# Side-chain requirements for a minibinder against a YerC/YecD protein

The chosen site on the bacterial TrpR-like protein YerC/YecD poses a problem of mixed chemistry. Its helices present aliphatic and aromatic side chains interspersed with lysine, arginine and small polar groups, so a binder must cover nonpolar surface while accommodating charges and hydrogen-bonding partners. All structures and binding changes described here were computed from modelled complexes, and none was measured.

Target sequence: MVHISKNKVAEPVQEKLFKELTDLFVANTNTAGYSKLLFELLSKTERIMLAKRVGIIGALLNEYSAYEISQLFKVSTSTVIRIETQMQQGGFDYITTIFKKKKARANFLHILETMVTLGFPGVANKRVRAKVQRDMHAWKAGG

Starting binder sequence: DDDDDDDDDDDVAFIAIFFSFQVADFLEENKDDPEYREKGLKFLELIAELMPPEDGNELLDYYKSLFFPD

This is the structural model for those sequences.
């Protein structure tokens, strides 16, 4: 009785709700619209978690160590290692293709440089800050 | 010369979107300090510049209305 109706109804409803969510995003065709939508749908904690996850992935792809990333984003090294393991298993293949583009790498390094210059999200170790600034300078010099 | 970048603006904007969330958090936590508010606005302006101009200006106006109401 209970076991049959519960499982069957939940699965079709979940698929319909997910489709409605994705349809909402498809209706927005510009970046500002996506940003506003995500800002309103996510709690502050969820926004911070997602931003840190994207930043960790980008930093790993730019060859920062787990320690350096923990300093930049104020996360544990175990969090960084878990994400690195997922990446090695193919968990972030689409995001990886984005970060491997030249323009994306340049913009990410520029964002990191701005973060460490402003002391955001907190003051990173001096050695780590200096590395970020050197990497951005080297990227500008190399084109 | 690599020229695949013509259609990459939407992909690069993906990065800007998530970092704009971190700037919003920074502004909210430091709203009472005029120096940090100015730094947050400069960071937000950088992020908006990583987007197509119409999108960047729209996003910048949205965040300004939230954190810098007159």
């Amino acid at each position: 009785m209970v076991h049959i109706s519960k499982n069957k109804v939940a699965e079709p409803v979940q698929e319909k709700l997910f489709k409605e969510l994705t349809d909402l995003f498809v209706a927005n065709t510009n970046t500002a619209g996506y940003s506003k939508l995500l800002f309103e749908l996510l709690s502050k904690t969820e926004r911070i978690m997602l931003a840190k996850r994207v930043g960790i992935i980008g930093a790993l792809l730019n060859e920062y160590s787990a320690y350096e990333i923990s300093q930049l984003f104020k996360v544990s090294t175990s969090t960084v290692i878990r994400i690195e393991t997922q990446m090695q298993q193919g968990g972030f293949d689409y995001i990886t293709t984005i970060f491997k583009k030249k323009k994306a790498r340049a913009n990410f390094l520029h964002i990191l440089e701005t973060m460490v210059t402003l002391g955001f999200p907190g003051v990173a170790n001096k050695r780590v800050r200096a590395k970020v600034q050197r990497d951005m300078h080297a990227w500008k010099a190399g084109g | 010369d690599d020229d695949d970048d013509d259609d990459d603006d939407d992909d690069v904007a993906f990065i800007a979107i998530f970092f704009s969330f971190q700037v919003a958090d920074f502004l909210e936590e430091n709203k009472d300090d005029p120096e940090y508010r100015e730094k947050g606005l400069k960071f937000l302006e950088l992020i908006a510049e990583l987007m197509p101009p119409e999108d960047g200006n729209e996003l910048l106006d949205y965040y300004k209305s939230l954190f810098f109401p007159d």

The 70-residue starting binder laid its first helix across the middle of the site. Its second helix faced the target's N107 to F120 stretch, and its third faced the target's N30 to F39 stretch. Each trial mutated the running best, initially this design, and was compared with it.

## Trial 1: Q22F+F43L

As a result of Q22F+F43L, predicted affinity was neither appreciably gained nor lost, and the starting design was retained. In helix 1, F22 kept glutamine's contact with target A51 and exchanged F120 for K52, F73 and M115. In helix 2, the smaller L43 still met target T114, M115 and F120 but no longer reached I111 or L118. Packing added at one position may have offset packing surrendered at the other.

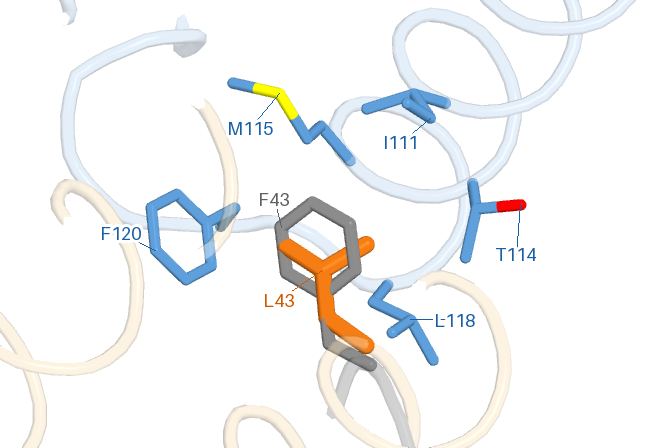
F43L beside target I111, T114, M115, L118 and F120, with the old side chain gray, the new one orange and target residues blue. Each close-up shows one of several predicted models, with close polar atoms joined by dashes; a bond that most other predictions lack is treated as absent in the text.

## Trial 2: F19Q+Q22F

For F19Q+Q22F, modelled binding held roughly steady, and the pair was not kept. The binder's F19 had lain against target G55, F73, F108, I111 and M115, whereas the polar Q19 retained only I111. F22 again reached target K52 and F73, so the new ring may have compensated for the one removed.

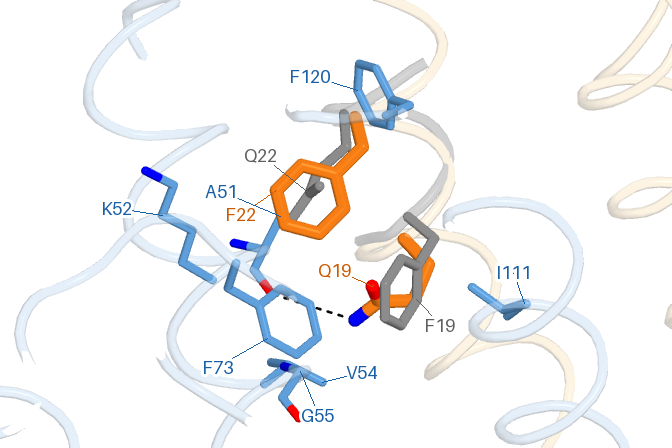
F19Q and Q22F with target A51, K52, V54, G55, F73, I111 and F120.

## Trial 3: I17T+Q22R

The I17T+Q22R form was predicted to grip the target about as tightly as the running best, which stayed in place. In helix 1, T17 gave up isoleucine's contact with target T31 but hydrogen-bonded to S35. R22 only grazed target I48, A51, K52 and P121, perhaps because a cation is poorly suited to a largely nonpolar patch flanked by lysine.

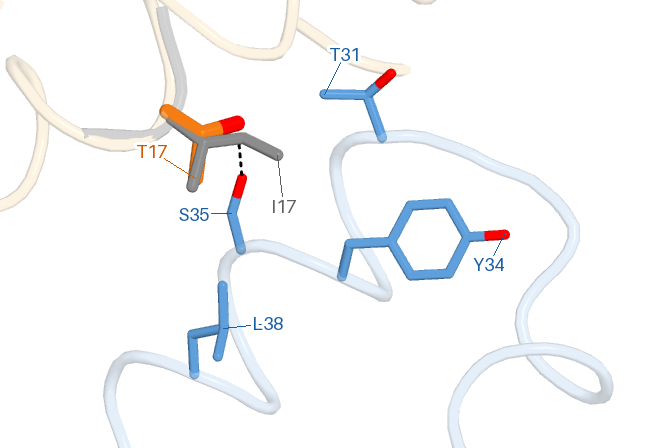
I17T with target T31, Y34, S35 and L38.

## Trial 4: D11E+F21I+E28Q

In silico, the affinity of D11E+F21I+E28Q was on par with the running best, and the variant was set aside. Along helix 1, E11 preserved the salt bridge to target K101 but left I98. I21 kept target L38 and R47 while losing F39, and position 28 remained marginal. Conserving charge at 11 and hydrophobicity at 21 probably made these mutations tolerable.

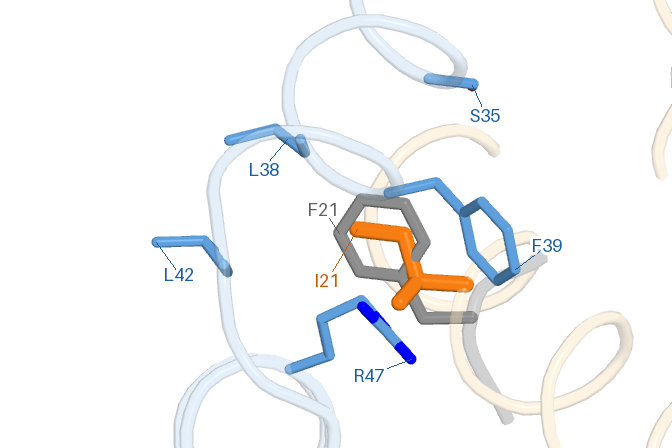
F21I with target S35, L38, F39, L42 and R47.

## Trial 5: D9I+F21W+D55G

With D9I+F21W+D55G, predicted affinity fell, and the mutations were discarded. The complex could not be modelled with confidence, so the new contacts are unknown. The mutations removed the side chains that had formed a salt bridge from binder D9 to target K103 and a hydrogen bond from binder D55 to target N30. They also enlarged the ring facing target L38, F39 and R47. Any of these changes could have been responsible.

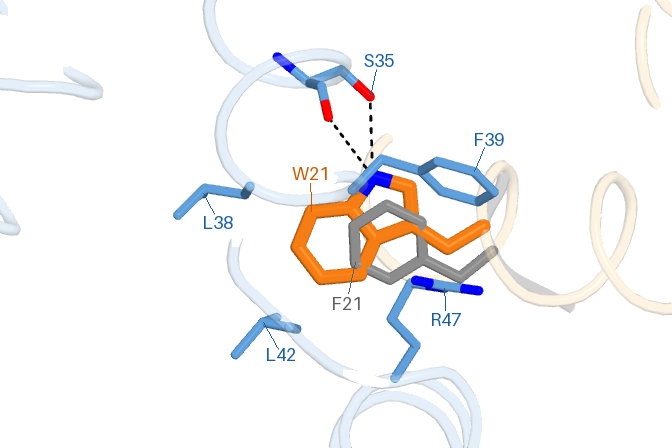
F21W with target S35, L38, F39, L42 and R47.

## Trial 6: D8E+F18I+L46V

For D8E+F18I+L46V, computed binding improved, and this variant became the running best. In helix 1, E8 touched target K101 without the former salt bridge, and I18 kept target A51 and V54 but lost L50. In helix 2, V46 met target H110 and T114 as leucine had. Smaller branched side chains may have seated the helices more comfortably, but the contacts themselves do not explain the gain.

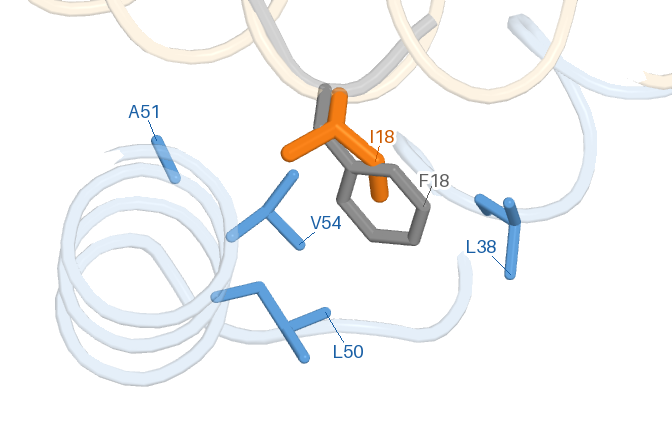
F18I with target L38, L50, A51 and V54.

## Trial 7: F26L

The F26L form was expected to hold the target about as tightly as the running best and was not adopted. Leucine preserved the contact between helix 1 and target F120 and also reached the adjacent loop residue P121. This single mutation suggested that position 26 did not require an aromatic ring.

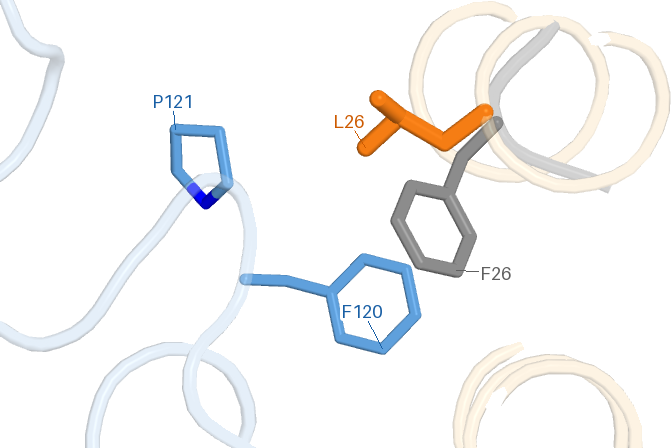
F26L with target F120 and P121.

## Trial 8: F19Y+V23M+V46T

In silico, the affinity of F19Y+V23M+V46T declined, leaving the running best unchanged. Y19 retained the phenylalanine's neighbours and hydrogen-bonded to the backbone of target G55. M23 settled against target F120, which valine had only brushed, and T46 kept target H110 and T114. The contacts thus offered no clear cause, although burying new hydroxyl groups can cost more in desolvation than a hydrogen bond repays.

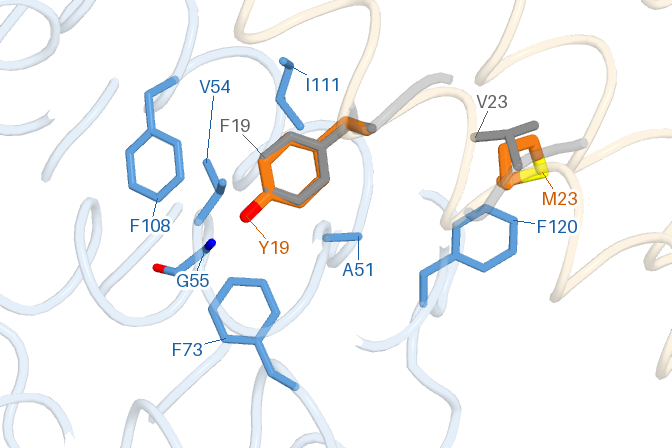
F19Y and V23M with target A51, V54, G55, F73, F108, I111 and F120.

## Trial 9: L50N+Y62N

As a result of L50N+Y62N, predicted affinity dropped, and neither mutation was kept. N50, in helix 2, stayed against target N107 and I111 and gained a hydrogen bond to N107. In helix 3, Y62 had covered target K36 and F39, whereas asparagine scarcely reached K36. Salt bridges to target K44 and R47 also disappeared. The new hydrogen bond apparently could not compensate for these losses.

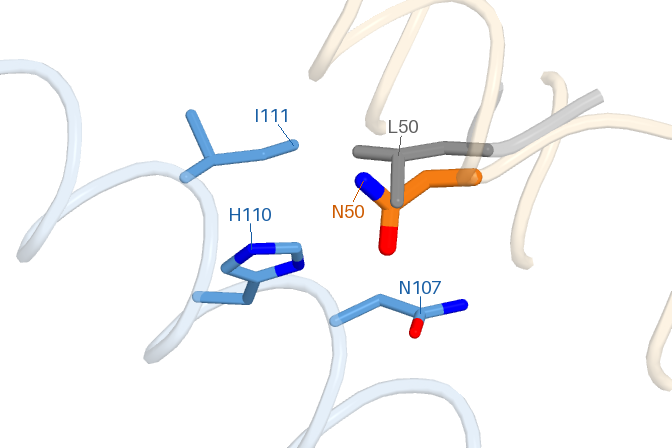
L50N with target N107, H110 and I111.

## Trial 10: V46H+L59F

For V46H+L59F, modelled binding worsened, and the pair was dropped. Valine had rested on target H110 and T114, but the larger, more polar H46 made only glancing contact with H110. In helix 3, F59 added target A32 to its contact with S35. A poorer seat for helix 2 is plausible, particularly as binder I47 also lost target I111, but the two mutations were not tested separately.

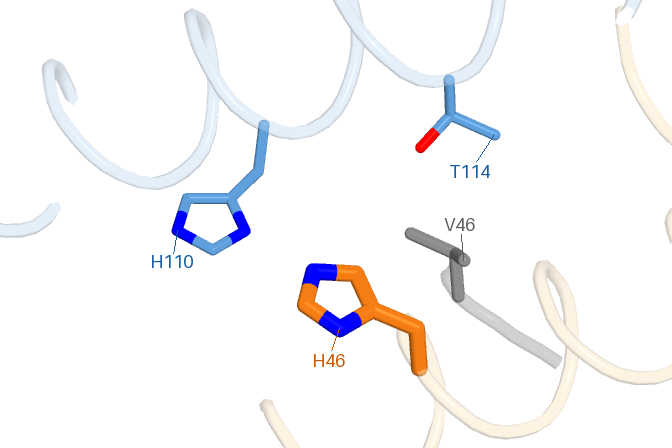
V46H with target H110 and T114.

## Trial 11: Q22F+V23A

The Q22F+V23A form was predicted to grip the target more tightly and became the running best. Q22 had been resting on target F120, whereas F22 spread across I48, A51, K52, F73 and M115, a largely nonpolar surface suited to a ring. A23 made no persistent contact, forfeiting little. Since Q22F had brought no net gain in trials 1 and 2, any benefit probably depended on context, such as retaining binder F19 and F43 or shrinking residue 23.

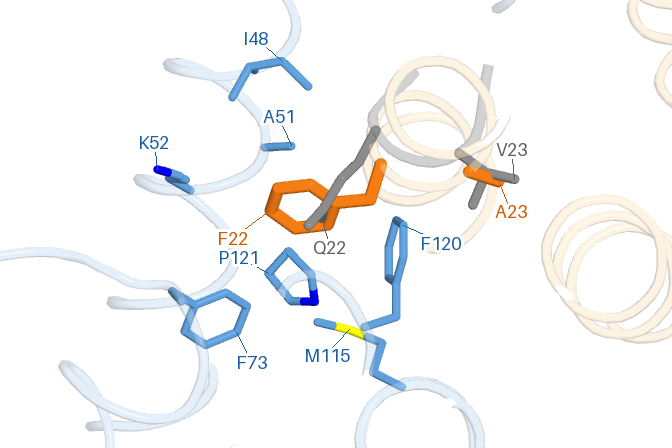
Q22F and V23A with target I48, A51, K52, F73, M115, F120 and P121.

## Trial 12: E29M+Y62S

In silico, the affinity of E29M+Y62S fell below that of the running best, which was retained. In helix 1, M29 could not form glutamate's salt bridge to target K44, although binder E28 took over that pairing. S62 lost tyrosine's contact with target K36 and found no lasting replacement. Together with trial 9, this suggested that a short polar side chain at 62 left useful surface uncovered.

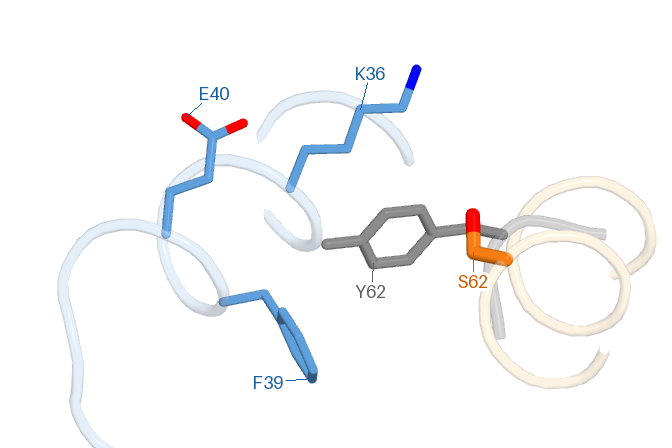
Y62S with target K36, F39 and E40.

## Trial 13: E58Q+Y62F

As a result of E58Q+Y62F, predicted affinity rose, and both helix 3 mutations were carried forward. Q58 relinquished a salt bridge to target K36 and a hydrogen bond to N30, instead hydrogen-bonding to the backbone of T31 and A32. F62 lay against target S35, K36 and F39, where tyrosine had been touching only K36. Backbone anchoring and broader ring packing may both have contributed.

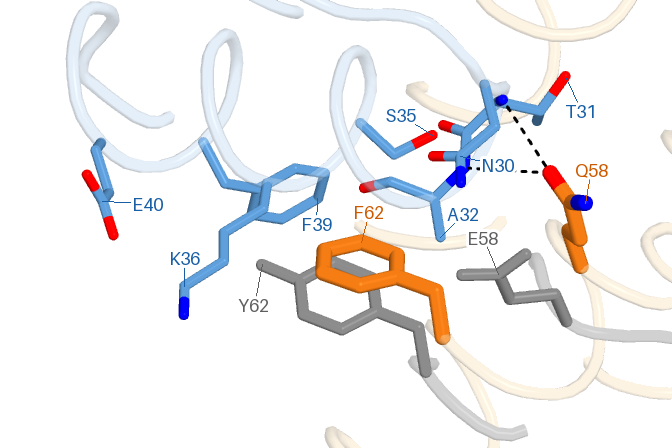
Y62F and E58Q with target N30, T31, A32, S35, K36, F39 and E40.

## Trial 14: A16L

For A16L, computed binding improved, and the variant became the running best. Alanine had made no stable contact, whereas leucine extended from helix 1 to target N107. Nearby, binder V12, F14 and I15 gained target A104, L38 and V54, respectively, although binder L50 lost a backbone hydrogen bond to target N107. The gain belonged to this mutation alone, probably because it filled unused space and adjusted the seating of the helix.

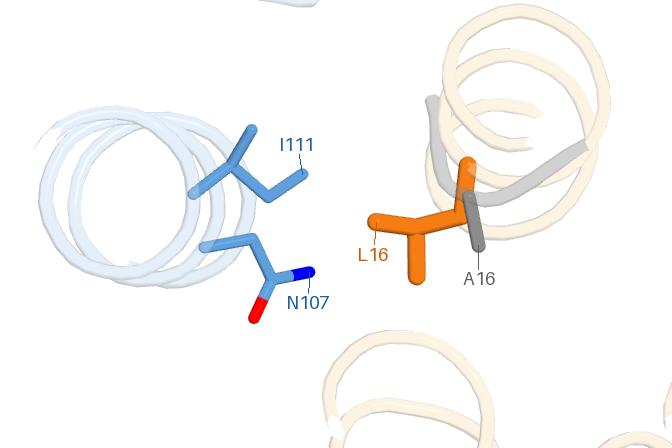
A16L with target N107 and I111.

## Trial 15: D11I+F22Y+Q58I

The D11I+F22Y+Q58I form was predicted to grip the target far less tightly and was rejected. I11 still touched target I98 but lacked aspartate's hydrogen bond to Y94 and salt bridge to K101. I58 lost the hydrogen bonds to the backbone of target T31 and A32. Y22 kept the phenylalanine's contacts and added target F120, so the loss of polar anchors at the margins of the site seemed the likelier cause.

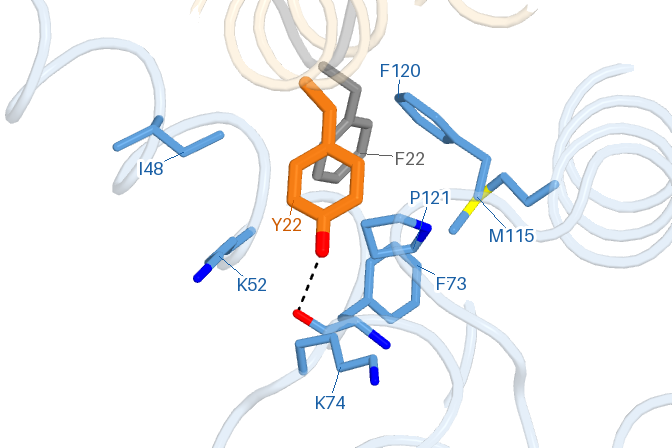
F22Y with target I48, K52, F73, K74, M115, F120 and P121.

## Trial 16: D11W+I18Y+Y63L

In silico, the affinity of D11W+I18Y+Y63L declined steeply, and the running best stood. W11 retained target I98 but lost the polar links to Y94 and K101. Of target L50, A51 and V54, which isoleucine had contacted, Y18 kept only V54. In helix 3, L63 only skimmed target F39, on which tyrosine had rested. The binder also shifted on the target, possibly because added bulk at 11 and 18 displaced helix 1.

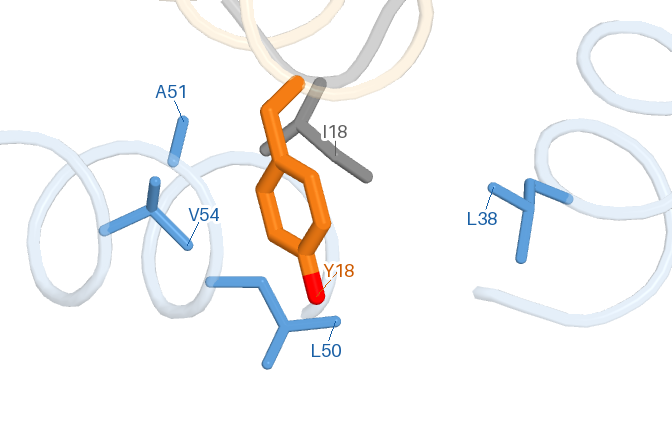
I18Y with target L38, L50, A51 and V54.

## The final design and the preferences of the site

The best design overall came from trial 14 and carried D8E+A16L+F18I+Q22F+V23A+L46V+E58Q+Y62F. Its interface was modelled with confidence, and its predicted binding was far better than that of the starting design.

Final binder sequence: DDDDDDDEDDDVAFILIIFSFFAADFLEENKDDPEYREKGLKFLEVIAELMPPEDGNQLLDFYKSLFFPD

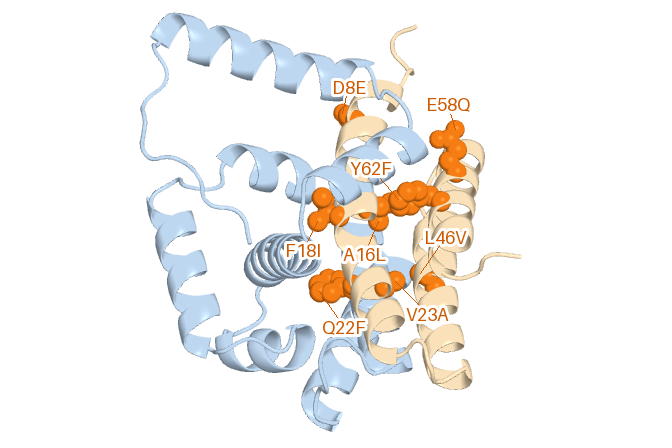
The final complex, with the target pale blue, the binder pale orange and side chains that differ from the start shown as orange spheres.

The predictions favored a hydrophobic centre on binder helix 1: leucine at 16 against target N107, isoleucine at 18 against L50, A51 and V54, and phenylalanines at 19, 21 and 22. Of these rings, F19 faced target F108 and I111, F21 faced L38 and F39, and F22 faced I48, A51 and F73. Position 26 accepted either leucine or phenylalanine. On helix 2, the favored design placed F43, a compact V46 and L50 along the target's N107 to F120 stretch. On helix 3, it covered target K36 and F39 with phenylalanine at 62.

At the margins, the predictions favored polar anchors: an acidic residue at binder position 11 for target K101, and glutamine at 58 for the backbone of target T31 and A32. They disfavored variants that made these anchors hydrophobic, shortened residue 62 to a polar side chain, or introduced tyrosine at 18 or polar groups at 46 and 50. Apart from A16L and F26L, all mutations were tested in combination, so these preferences remain inferences.